A nanobody against a CENP-V/GFA domain-containing protein

The nanobody covers a patch of strands and loops on a CENP-V/GFA domain-containing protein from Alphaproteobacteria. The strands offer mostly aliphatic side chains, while the loops add prolines, a phenylalanine and several polar or charged groups. Every structure and every effect on binding described here is predicted by computation, not measured.

Target sequence: MAAETTAQHSQTGGCYCGKVRYAITERPLVKGQCHCRACQYMAGGAPQYFLLVPPTGFAWTRGRPASYQRQDVPNSVTRQFCPECGTQLVTRRQDNPAIVVKVGTLDDASRFSPRVAICHAQAQPFHHVPDGVPIFDDLPPG

Starting nanobody: QVQLQESGGGLVQPGGSLRLSCAASGTIADIIYIGWYRQAPGKERELVASISDDGYTYYAESVEGRFTISRDNVKNTLYLQMNSLKPEDTAMYYCRDFIRDSWGQGTQVTVSS

Each chain is numbered sequentially, without an antibody numbering scheme. In the binder's CDR1, Y33 lies against target L29, V30 and L52. In CDR2, D53 and D54 form salt bridges with target R115 and R27 respectively, Y56 rests on target R27, and Y58 meets target L29, P55 and P97. In CDR3, R96 pairs with target D95, while I99 and R100 reach target F136. Framework residues Y37 and L47 touch target D95 and P97 respectively. This design is the initial running best.

The variant R96T+F98S scores below the running best. Binder R96 sits near the like charge of target R93 but also pairs with target D95, whereas threonine finds no lasting partner. Binder F98 only grazes target N96, and serine there makes backbone hydrogen bonds to target R93 and N96. The pose shifts, adding some contacts but parting binder Y37 from target D95 and binder Y33 from target L52. The losses appear to outweigh the gains.

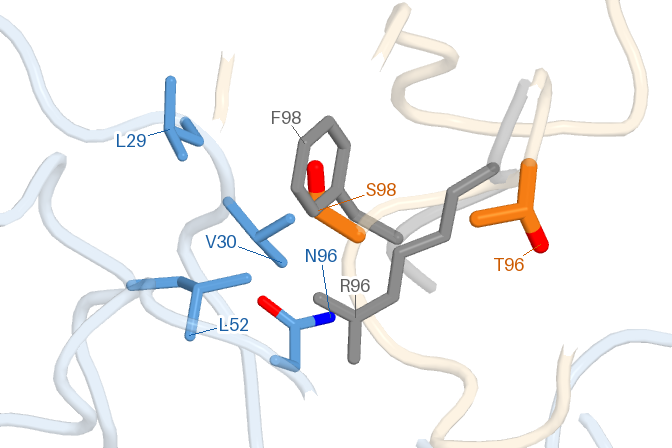
R96T+F98S near target L29, V30, L52 and N96, with the old binder laid onto the new pose, old side chains gray, new ones orange and target residues blue. Here and below, any dashes link polar atoms that lie close in one sampled model; some don't hold up in repeat predictions, and the text doesn't count them.

Y33D+D54L is predicted to destabilize the complex greatly, and no reliable pose emerges. Aspartate puts a charge where the binder's tyrosine meets nonpolar target side chains, and leucine cannot keep the salt bridge to target R27. Either could contribute.

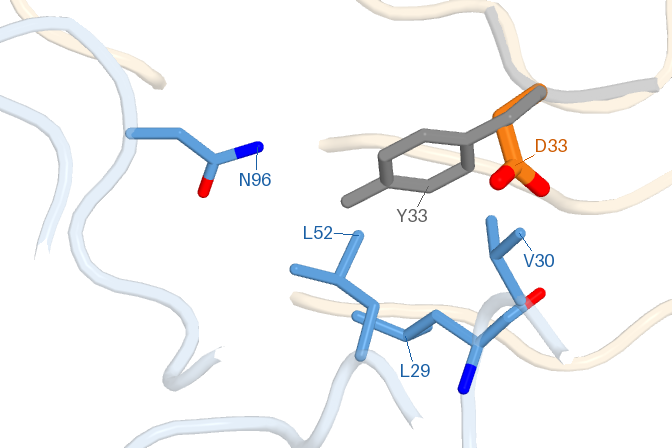
Y33D, laid onto the earlier pose, beside target L29, V30, L52 and N96.

With Y33K+D101E, the design scores far below the running best and cannot be placed with confidence. Binder D101 has no steady contact and keeps its charge, so suspicion falls on lysine, a poor match for target L29, V30 and L52, although the pair does not isolate it.

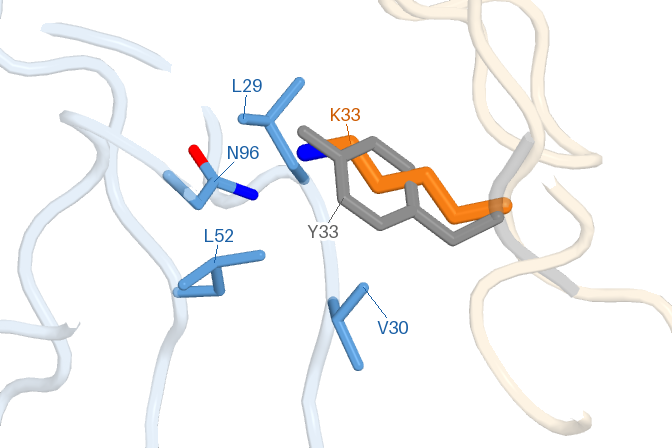
Y33K, superimposed on the earlier pose, with target L29, V30, L52 and N96.

F98V+D101E is computed to be strongly unfavorable, leaving the binding mode uncertain. Binder F98 hardly reaches the target and D101 holds no regular contact, so the contacts do not explain the result. The phenylalanine may help to shape CDR3.

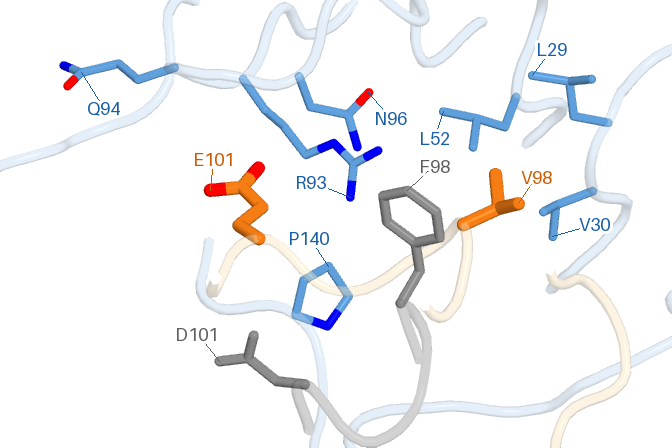
F98V+D101E with target residues including R93, Q94, N96 and P140.

Y33D+D54E scores far below the running best, with no dependable pose. Glutamate preserves the negative charge that faces target R27, while aspartate removes the binder's ring from the aliphatic patch. The cost of burying a carboxylate there is the likelier cause.

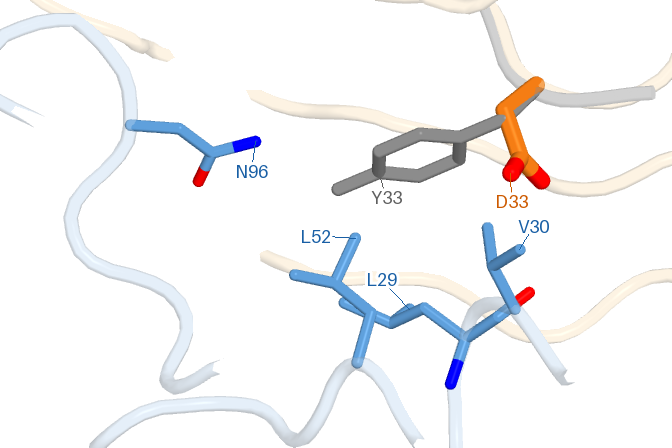
Y33D on the earlier design's pose, next to target L29, V30, L52 and N96.

For Y56R+R100Y, the prediction is a much less stable complex with no settled geometry. Replacing binder Y56 with arginine brings a positive charge toward target R27, which may repel it. The other substitution replaces the arginine lying against target F136, and the two effects cannot be separated.

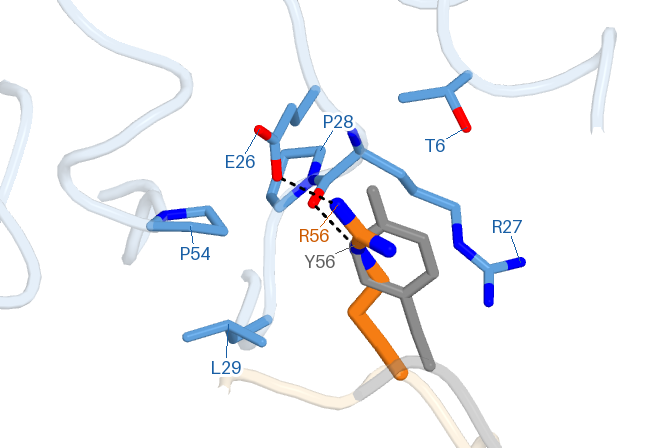
Y56R among target E26, R27, P28, L29 and P54.

The pair Y33S+D53V is computed to be highly unfavorable and yields no trustworthy pose. Serine is probably too small and polar to cover the target surface under binder Y33. Valine also removes the charge with which binder D53 engages target R115.

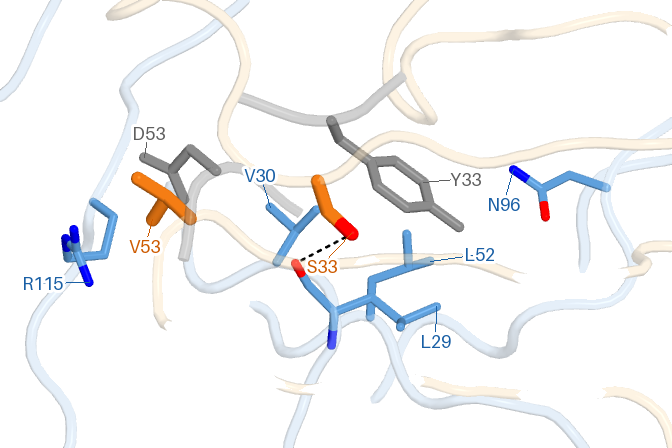
Y33S+D53V with target L29, V30, L52, N96 and R115.

I32V+S50I scores below the running best, and its placement is uncertain. Binder I32 brushes target R115, V116 and P134, and valine shortens that reach. Isoleucine adds bulk at binder S50, which has no steady target partner. Such faint contacts offer no clear explanation.

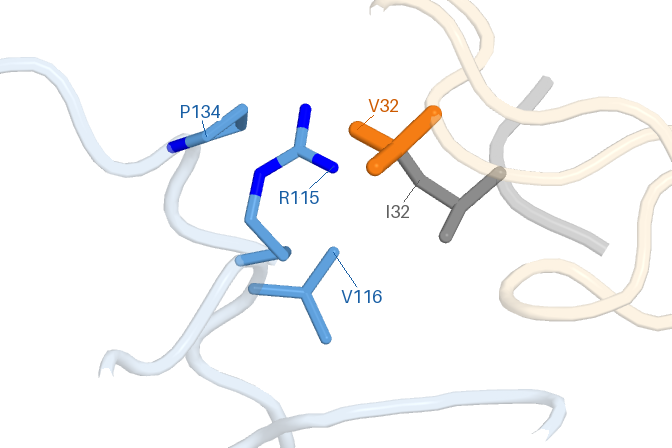
I32V beside target R115, V116 and P134.

Y33N+D53S is predicted to destabilize the complex severely, with no convincing pose. The small amide of asparagine seems a poor substitute for a ring against target L29, V30 and L52, and serine cannot form the salt bridge to target R115.

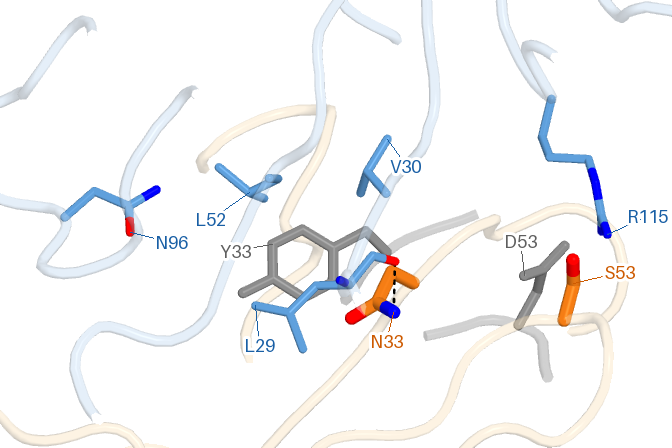
Y33N+D53S near target L29, V30, L52, N96 and R115.

In CDR3, I99Y+R100D scores far below the running best and leaves the pose unresolved. Binder I99 fits against target I118 and F136, and binder R100 also touches that phenylalanine. Tyrosine may be too large for the space, while aspartate reverses the charge and lacks arginine's long contact surface.

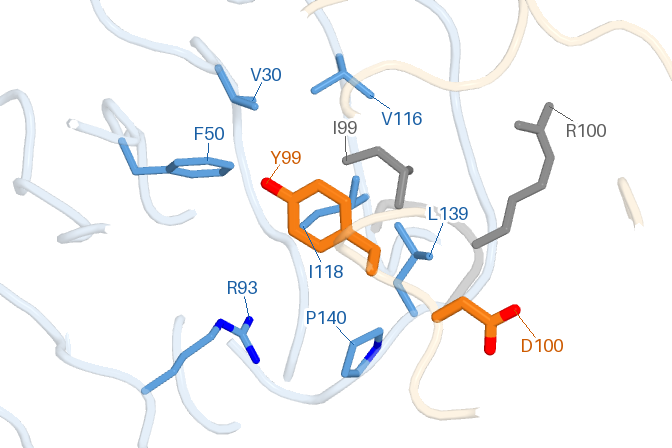
I99Y+R100D with target residues including V30, F50, V116 and I118.

I32L+Y56D is computed to be very unfavorable, and no reliable arrangement is found. Leucine reshapes a light contact near target V116. Aspartate might seem a natural partner for target R27, but binder Y56 meets that residue through packing, which a short carboxylate may not reproduce. Either substitution could be responsible.

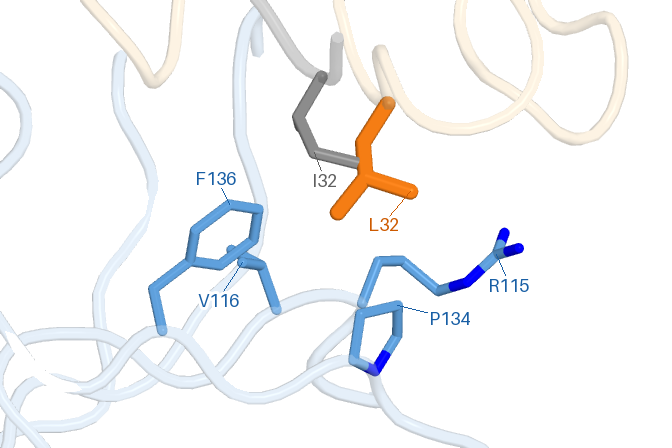
I32L next to target R115, V116, P134 and F136.

Introducing I99F+D101M is predicted to destabilize the complex greatly, leaving its geometry in doubt. Binder D101 has no steady contact to lose, whereas I99 lies against target I118 and F136. As with tyrosine, an aromatic ring may fit this site poorly, though neither ring is tested alone.

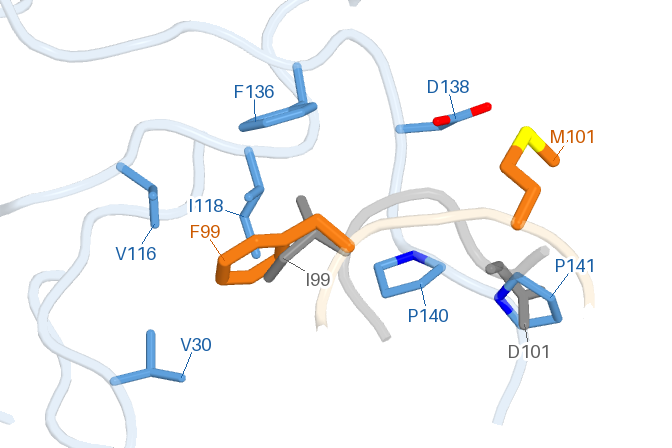
I99F+D101M with target residues including I118, F136, D138 and P140.

D53S+D54Y scores about level with the running best. The binder loses both CDR2 salt bridges, and S53 takes no steady partner, but Y54 lies against target R115 and hydrogen bonds to it. The new contact may offset the losses. The starting design remains the running best.

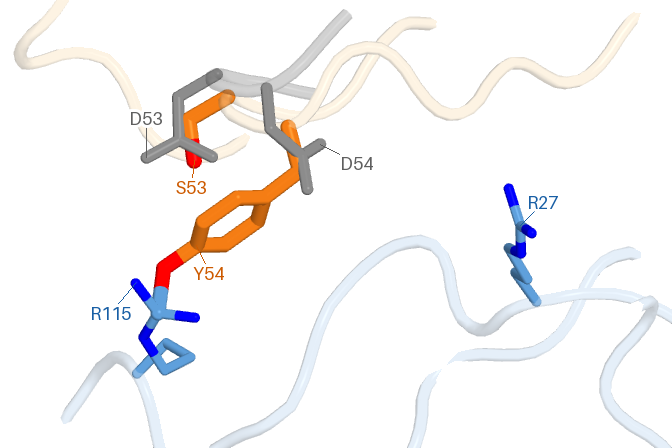
D53S+D54Y with target R27 and R115.

D53S+D54E scores above the running best. The original salt bridges to target R115 and R27 again disappear, and binder E54 only skims target R115. Elsewhere, binder D101 comes to rest against target P140. These contacts do not readily explain the gain, but with serine at binder position 53, glutamate fares better than tyrosine at 54, perhaps because its charge suits the nearby arginines. Both substitutions are carried forward.

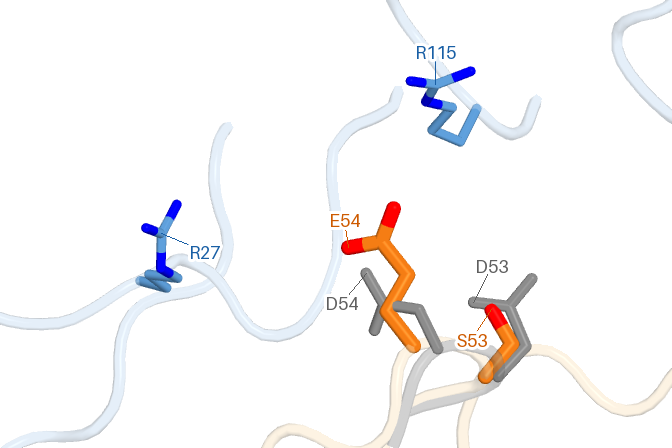
D53S+D54E with target R27 and R115.

On that background, Y56P+D101N is predicted to stabilize the complex. Proline keeps the contact with target R27, while asparagine gives up the one with target P140. Binder S52 gains a hydrogen bond to the backbone of target L29, and binder E54 gains a backbone hydrogen bond to target R27 and a salt bridge with target K31. Proline restricts the main chain and may hold CDR2 in a suitable shape, although its effect is not isolated. This variant becomes the running best.

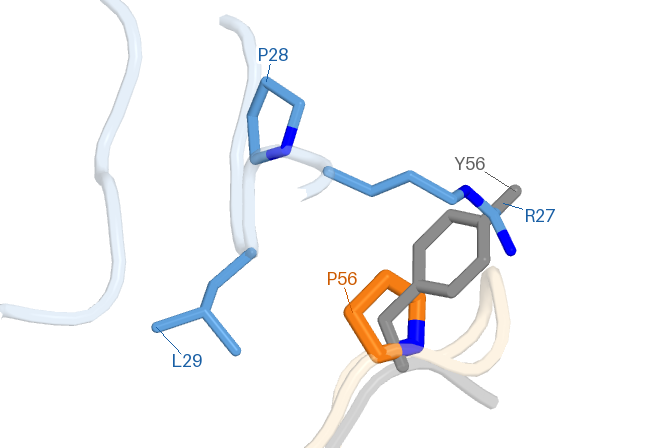
Y56P beside target R27, P28 and L29.

Y33E+R100D is computed to be strongly unfavorable, with no credible pose. In the running best, binder Y33 covers target L29, V30 and L52 and also hydrogen bonds to target N96, while binder R100 lies on target F136. Carboxylates probably suit neither of these largely nonpolar sites.

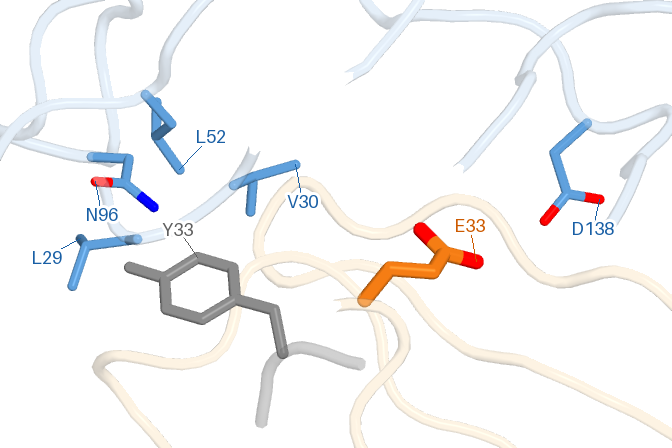
Y33E with target L29, V30, L52, N96 and D138.

Y33L+P56V scores far below the running best. Leucine still touches target L29 and V30 but loses target L52 and the hydrogen bond to target N96. Valine contacts target R27 and L29, yet the hydrogen bonds from binder E54 and S52 to those residues vanish. Binder I32 also trades target F136 for V30. Nonpolar character alone thus seems insufficient at one or both substituted positions.

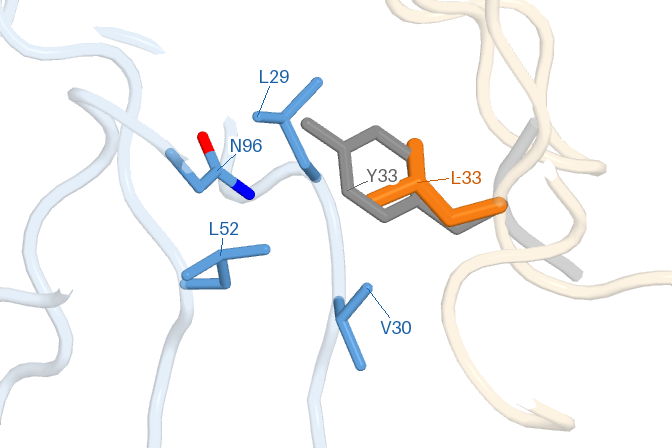
Y33L beside target L29, V30, L52 and N96.

The best design overall carries D53S+D54E+Y56P+D101N. It scores far above the starting nanobody, and its interface is predicted with confidence.

Final sequence: QVQLQESGGGLVQPGGSLRLSCAASGTIADIIYIGWYRQAPGKERELVASISSEGPTYYAESVEGRFTISRDNVKNTLYLQMNSLKPEDTAMYYCRDFIRNSWGQGTQVTVSS

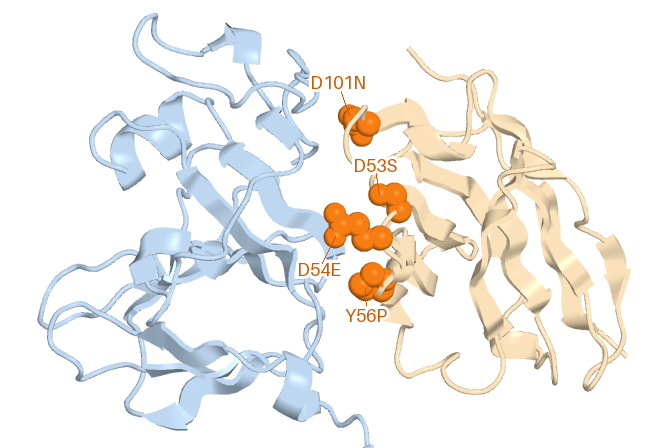
The whole final complex, with the target pale blue, the binder pale orange and the side chains of D53S+D54E+Y56P+D101N as orange spheres.

Against this target, the predictions favor a tyrosine at binder position 33, able to span target L29, V30 and L52 and hydrogen bond to target N96. Every variant with a charged, small polar or aliphatic residue there scores far lower, though each carries a second substitution. In CDR2, they favor serine at 53 together with a glutamate at 54, which in the final model pairs with both target K31 and R115. They also favor proline at 56 against target R27, introduced along with asparagine at binder position 101, in an arrangement that lets binder S52 bond to the backbone of target L29.

The rest of the modelled interface rests on retained residues: binder I32, I99 and R100 around target F136, binder R96 and Y37 at target D95, and binder L47 and Y58 on target P97. Within the limits of paired substitutions, the predictions argue against an aromatic ring at binder position 99, aspartate or tyrosine at 100, a charge of either sign at 56, and the loss of binder R96 or F98.